# Reading an antibody interface with a DUF3572 protein, substitution by substitution

The starting design was an antibody Fv modelled against a DUF3572 family protein from Sphingomonadales. All structures and binding effects here were computed, not measured.

Target: MTIPIRESSGPEAKTVALMALSWVLQDEDRAQRLLSLTGLEPDHLRHALGDPAVLASILDFLANHERDLLSASEALDLSPDIIVAARNRLAPPPDEM

Starting design: VH: QVQLQESGPGLVKPSETLSLTCTVSGFSVTSTQWHWVRQAPGKGLEWLGVIGINLFTNYNTPFTSRLTISVDTSKNQFSLKLSSVTAADTAVYYCARQRGTYFDHWGQGTLVTVSS VL: EIVLTQSPDFQSVTPKEKVTITCRASQSVDKFLHWYQQKPDQSPKLLINHASTLLSGIPSRFSGSGSGTDFTLTINSLEAEDAATYYCQQGLSTPLTFGQGTKLEIK

A model of the two together, with the target as the first chain:
Amino acid sequence: MTIPIRESSGPEAKTVALMALSWVLQDEDRAQRLLSLTGLEPDHLRHALGDPAVLASILDFLANHERDLLSASEALDLSPDIIVAARNRLAPPPDEM
Amino acid sequence: QVQLQESGPGLVKPSETLSLTCTVSGFSVTSTQWHWVRQAPGKGLEWLGVIGINLFTNYNTPFTSRLTISVDTSKNQFSLKLSSVTAADTAVYYCARQRGTYFDHWGQGTLVTVSS
Amino acid sequence: EIVLTQSPDFQSVTPKEKVTITCRASQSVDKFLHWYQQKPDQSPKLLINHASTLLSGIPSRFSGSGSGTDFTLTINSLEAEDAATYYCQQGLSTPLTFGQGTKLEIK
């Protein structure tokens, strides 16, 4: 399967991931779930935000929990498809060519 | 409800550091990303940079060596420091709140004049 | 860096006429193109986000259209209070950039 124009469908993936992180950390329960599921510590996170894999894992956290994804989509004014596309640009699927 | 207010000296000498603070009310400074934008007299809008949570910053290319944006969560404020200023840095400086990829709230702006 | 070029730079307009302002991006910004109004001595005010979504409280005489590289802000039946400078802004990639502005004056 060819994925011809994914990179033209949204803002810079790093920007989307940082917006999503800001929203996730706004709520203590979401923040604890993110940190618990990803194994990231708050101080370590600051140093890791240059790593596309870390940014992708933040978006994966949203993509794997529909309620959070829809809530983030509304709060950020970005469609769920844009959030998922940003995740894919940071960590492209290996077999979709 | 959400209000942003810039403060700081209106006059700065060349080669010194321009320092401004944006006080945020009605919304937590930790809840979104915050921007500085400036406008030279009679000119258009120029994006300077952004700060997000965890102190992540991104600065417009011409300013990367001179600009520092920071947050003080205890005062619900974020700040701008621009070093080594010249007359070209004379402008109205705005702080702005990001929503999506646009700015939905702006401060009133503060004129900073760089002059001997 | 994505350059946004507005047209015209300046327009003197009779009340109740239709006004069209264009914004052309140097490369595709998809629908991440936003419009602001700035009156003299005031901060910018968001009018339209995502090319065509009118903000709550903005008069319906304002509308936006376009995607990719070519965008239009339209004011149907211009009113005196619409005399201002209008800016487009792209939100697709950093550095975030603005068009150079379009100043509207009333004849």

Antibody residues are labelled heavy or light and numbered sequentially along each chain.

The light chain lay along the target's S9 to E12 loop, with light F32 against G10, P11 and the more distant I82. Heavy I53 and F56 rested on the target helix bearing L18 and L21, while heavy CDR-H3 met the target around E74 to D77. Each mutant was built on the running best, initially this design, and compared with it.

## 1. Light S93->L

Light S93->L, in CDR-L3, lowered predicted affinity. The serine had rested against target E12, and the mutant could not be placed reliably. A larger, nonpolar side chain may be a poor neighbour for that glutamate.

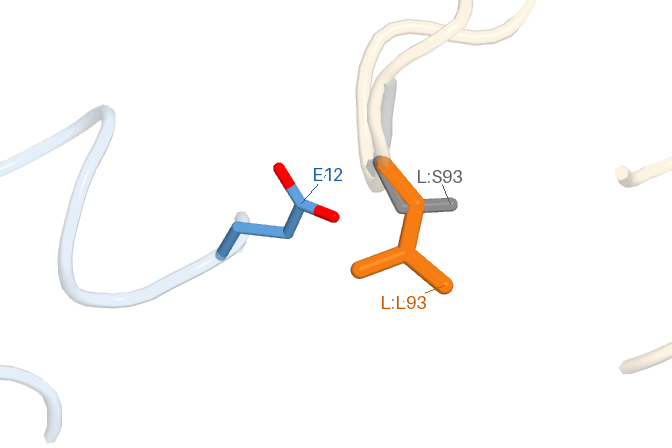
Light S93->L laid onto the earlier pose near target E12, with the old side chain gray, the new one orange and target residues blue. Throughout, dashed lines are the polar contacts of just the one model drawn; the discussion ignores those that don't recur across predictions.

## 2. Heavy R99->G

The CDR-H3 substitution heavy R99->G was predicted to be damaging. Arginine had hydrogen-bonded to the backbone of target E74 and leaned on D77. Glycine has no side chain for either job, which may be why the mutant's pose was uncertain.

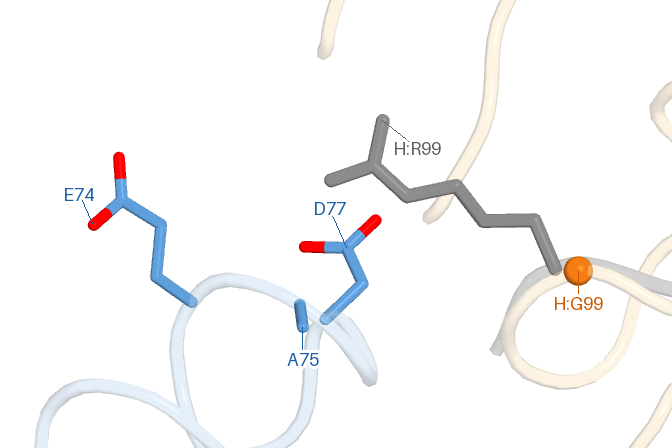
Heavy R99->G beside target E74, A75 and D77.

## 3. Light N49->K and light T94->G

Together, light N49->K and T94->G were predicted to be tolerated, with little net change, and neither was kept. In the framework, lysine turned a glancing contact with target D77 into a salt bridge. In CDR-L3, glycine kept the backbone hydrogen bond to target E12 but lost the one from threonine's side chain. Gain and loss may have cancelled.

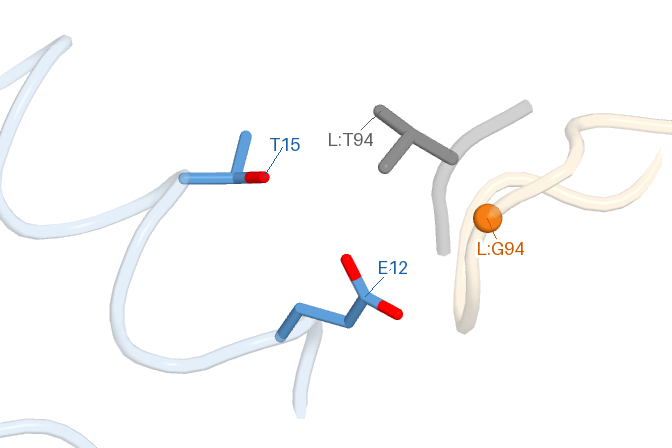
Light T94->G with target E12 and T15.

## 4. Heavy Y102->F

Heavy Y102->F, in CDR-H3, was inferior by the score. Tyrosine had both touched and hydrogen-bonded to target D77, whereas the mutant had no dependable pose. Phenylalanine lacks only the hydroxyl, suggesting that this hydrogen bond mattered.

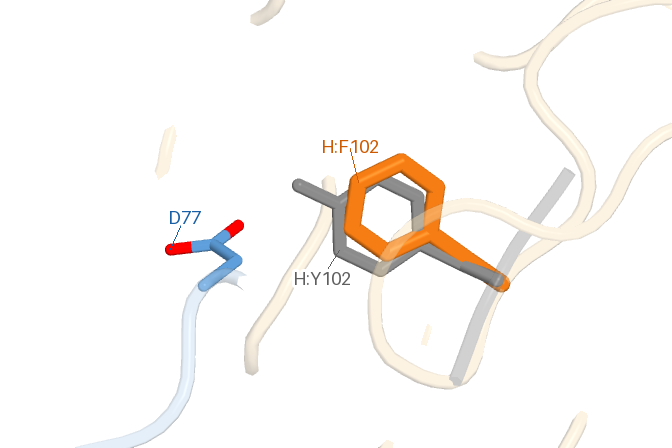
Heavy Y102->F next to target D77.

## 5. Heavy N54->F

With heavy N54->F in CDR-H2, predicted affinity was higher, and the mutant became the running best. Asparagine had only grazed target L25 and R46. Phenylalanine settled against both, along with L21, L45 and L49. Its ring probably covered a leucine-rich patch that a short, polar amide suited poorly.

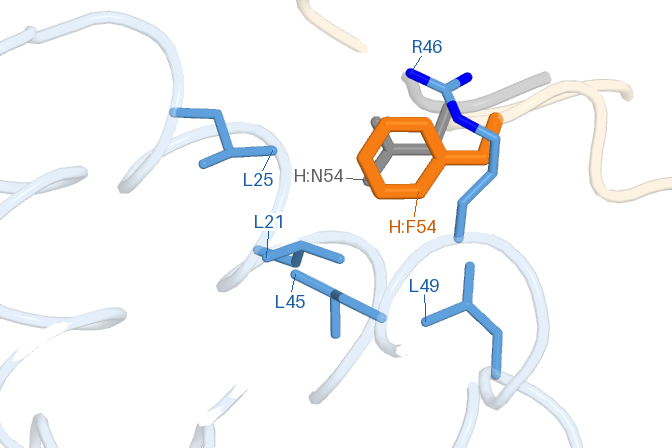
Heavy N54->F among target L21, L25, L45, R46 and L49.

## 6. Heavy G100->F

Heavy G100->F was predicted to be severely damaging. This CDR-H3 glycine had made a backbone-to-backbone hydrogen bond with target L76, and no convincing complex emerged for the mutant. So close an approach probably leaves no room for a ring.

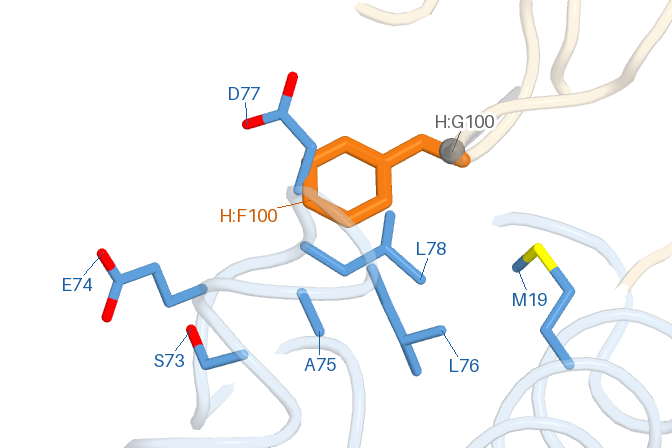
Heavy G100->F laid onto the earlier pose, near target M19 and S73 through L78.

## 7. Light F32->I

After light F32->I, in CDR-L1, predicted affinity was far lower. The ring had lain against target G10, P11 and I82, while isoleucine's placement was unresolved. A flat aromatic face pairs well with glycine and proline, and a branched side chain may not reproduce that fit.

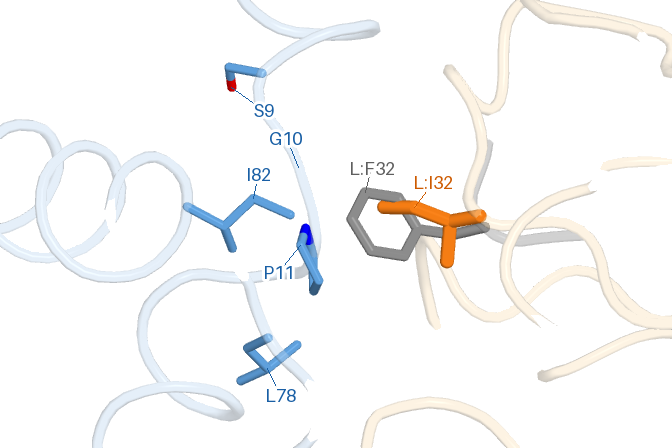
Light F32->I with target S9, G10, P11, L78 and I82.

## 8. Heavy T32->H and light D30->E

The mutant combining heavy T32->H with light D30->E was superior by the score, and both substitutions joined the running best. Heavy position 32, in CDR-H1, had no consistent target contact before or after. In CDR-L1, the aspartate had by now only brushed target S9 and G10, whereas glutamate lay against S9 and hydrogen-bonded to the G10 backbone. Its longer reach is a plausible explanation, but neither substitution was tried alone.

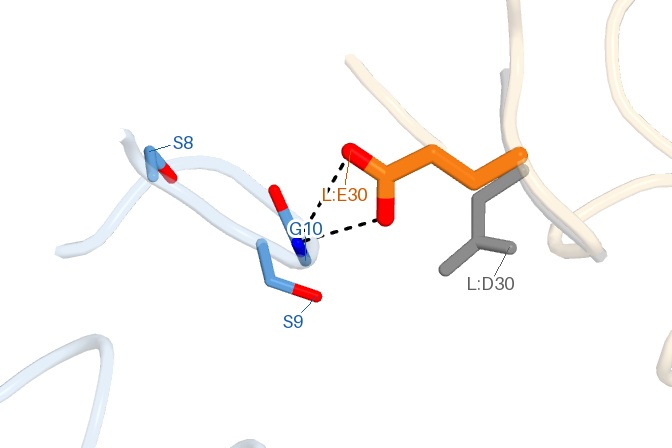
Light D30->E alongside target S8, S9 and G10.

## 9. Light F32->P

Light F32->P was far inferior by the score. The ring that met target G10, P11 and I82 was gone again, and the pose was again uncertain. Proline may also strain CDR-L1, but losing the aromatic face would explain both this result and the isoleucine one.

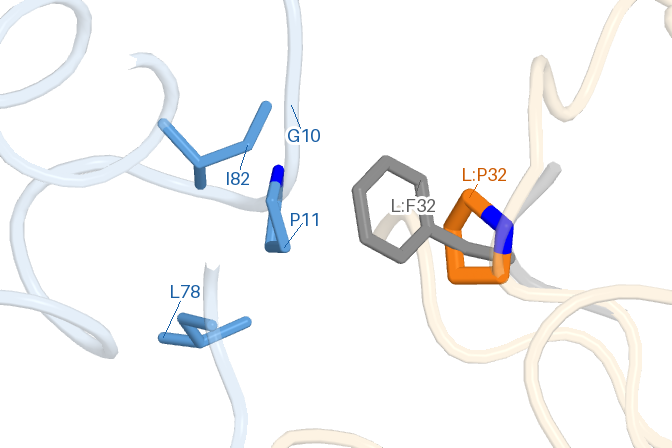
Light F32->P laid onto the earlier pose, with target G10, P11, L78 and I82.

## 10. Heavy R99->L and heavy G100->A

Pairing heavy R99->L with G100->A sharply lowered predicted affinity. In the running best, arginine hydrogen-bonded to the backbone of target E74 and A75, and glycine to that of L76. The mutant could not be positioned with confidence. Leucine's side chain cannot donate hydrogen bonds, and even alanine's methyl might crowd the site, but their effects could not be separated.

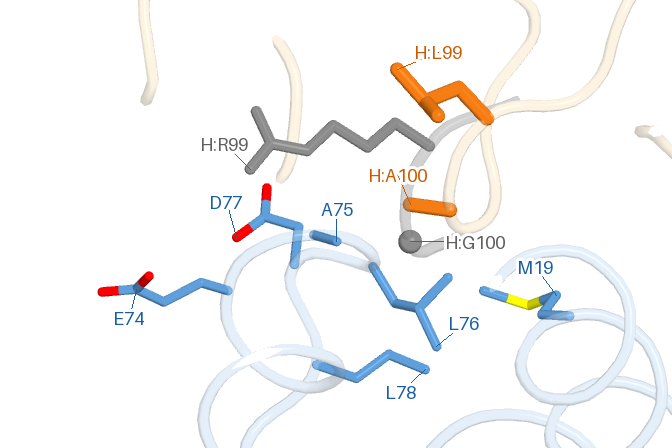
Heavy R99->L and G100->A near target M19 and E74 through L78.

## 11. Heavy G100->M

Heavy G100->M gave a much lower predicted affinity. Where glycine had bonded to the backbone of target L76, methionine yielded no trustworthy arrangement. A flexible side chain thus fared as poorly as a ring, suggesting that CDR-H3 needs glycine's small size or backbone freedom here.

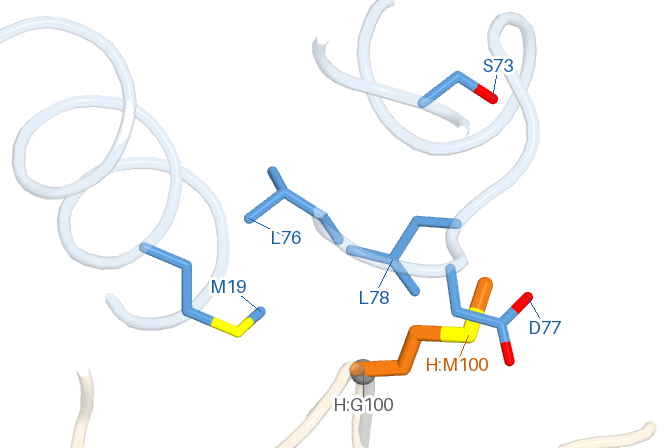
Heavy G100->M laid onto the earlier pose, with target M19, S73, L76, D77 and L78.

## 12. Heavy S31->T and heavy R99->K

Heavy S31->T and R99->K were jointly predicted to be damaging. In CDR-H1, threonine kept serine's contacts with target Q26 and added a backbone hydrogen bond to S22. Lysine still touched target D77 but lost the bonds to E74 and A75. Positive charge alone may not replace arginine's spread of hydrogen-bond donors, although threonine could share the blame.

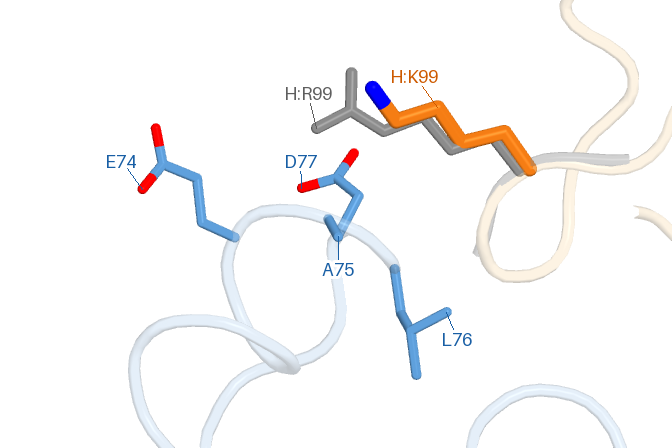
Heavy R99->K facing target E74, A75, L76 and D77.

## 13. Light E30->S and light L92->Y

With light E30->S and L92->Y, predicted affinity was far lower. Serine traded glutamate's packing against target S9 and bond to G10 for a bond to the S9 backbone. In CDR-L3, tyrosine preserved leucine's contacts with target G10 and E12 and added a hydrogen bond to the S8 backbone. These modest shifts did not explain so large a drop.

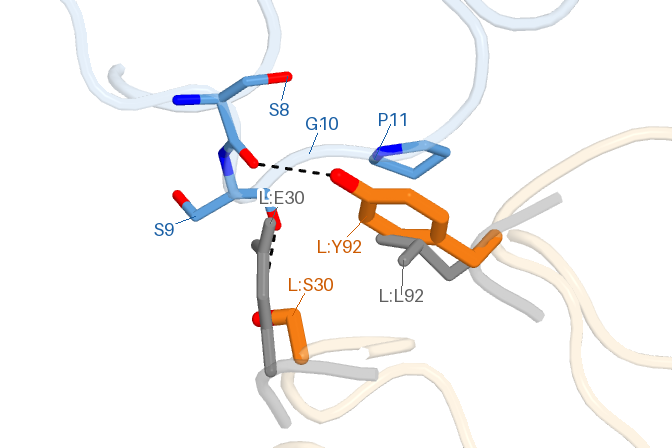
Light E30->S and L92->Y along target S8, S9, G10 and P11.

## 14. Heavy S31->Q and heavy Q98->Y

The combination of heavy S31->Q and Q98->Y was inferior by the score. The new glutamine retained the contacts with target Q26 and gained a backbone hydrogen bond to S22. In CDR-H3, heavy Q98 had only skimmed target T15 and M19, whereas tyrosine pressed against M19. The contacts gave no clear reason for the decline.

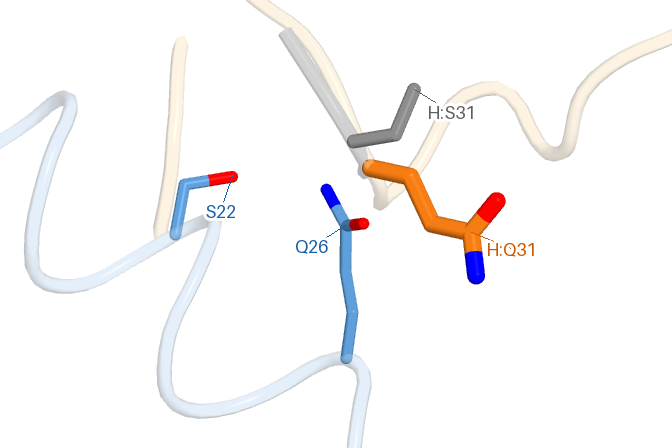
Heavy S31->Q beside target S22 and Q26.

## 15. Heavy Q33->L

Heavy Q33->L, in CDR-H1, was predicted to be advantageous and was carried into the running best. Both side chains sat against target M19, and nearby, heavy I53 lost its contact with target S22. The benefit may therefore have come from better-matched chemistry, with nonpolar leucine suiting methionine better than an amide did.

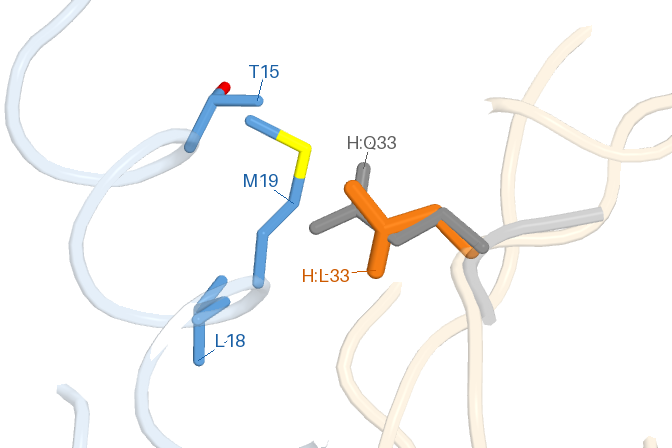
Heavy Q33->L with target T15, L18 and M19.

## 16. Heavy Q98->L

Heavy Q98->L was predicted to be highly damaging. Glutamine had made only faint contact with target T15 and M19, and leucine made none that persisted. That small loss hardly explained the outcome. Since the tyrosine mutant also fell short, glutamine may help shape CDR-H3.

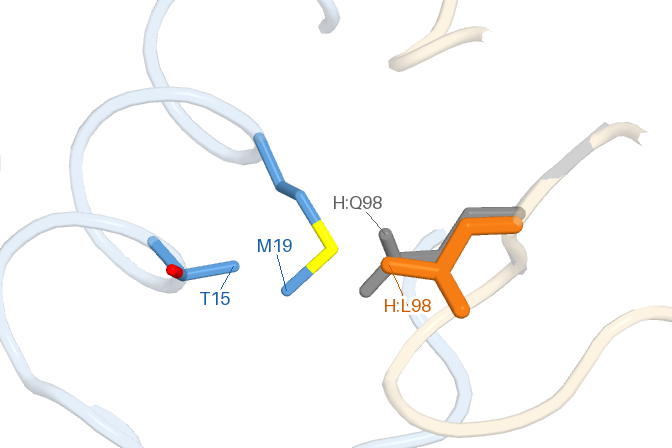
Heavy Q98->L near target T15 and M19.

## The resulting design

The best design overall came from mutant 15 and carried heavy T32->H, Q33->L and N54->F plus light D30->E. Its predicted affinity was far higher than the starting design's, and its interface was modelled with confidence.

Final design: VH: QVQLQESGPGLVKPSETLSLTCTVSGFSVTSHLWHWVRQAPGKGLEWLGVIGIFLFTNYNTPFTSRLTISVDTSKNQFSLKLSSVTAADTAVYYCARQRGTYFDHWGQGTLVTVSS VL: EIVLTQSPDFQSVTPKEKVTITCRASQSVEKFLHWYQQKPDQSPKLLINHASTLLSGIPSRFSGSGSGTDFTLTINSLEAEDAATYYCQQGLSTPLTFGQGTKLEIK

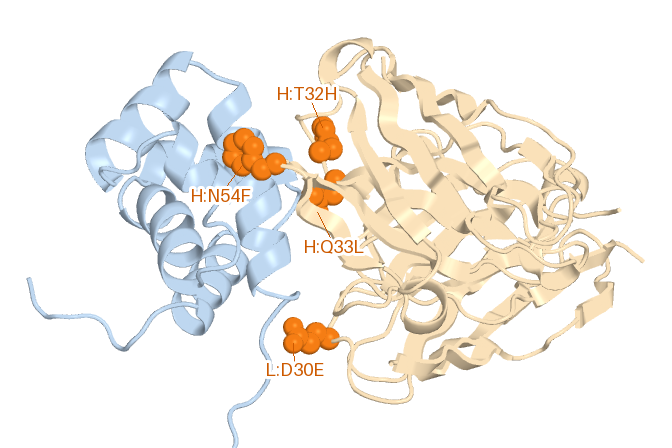
The whole final complex, with the target pale blue, the binder pale orange and side chains that differ from the start as orange spheres.

## What this target wants from a binder

Against the target's helices, the predictions favored nonpolar side chains: phenylalanine at heavy 54 for the patch around target L21, L25, L45 and L49, and leucine at heavy 33 for target M19. Around target E74 to D77, they favored precise hydrogen bonding, through arginine at heavy 99, a glycine backbone at heavy 100 and a tyrosine hydroxyl at heavy 102.

Along the target's S9 to E12 loop, the preferred arrangement was an aromatic ring at light 32 and a small, polar serine at light 93. Glutamate at light 30 was also favored, though it arrived together with histidine at heavy 32.

The predictions argued most strongly against adding bulk at heavy 100, removing the ring at light 32, placing leucine at heavy 98, or pairing serine at light 30 with tyrosine at light 92. Extra contacts alone were no guarantee of higher predicted affinity.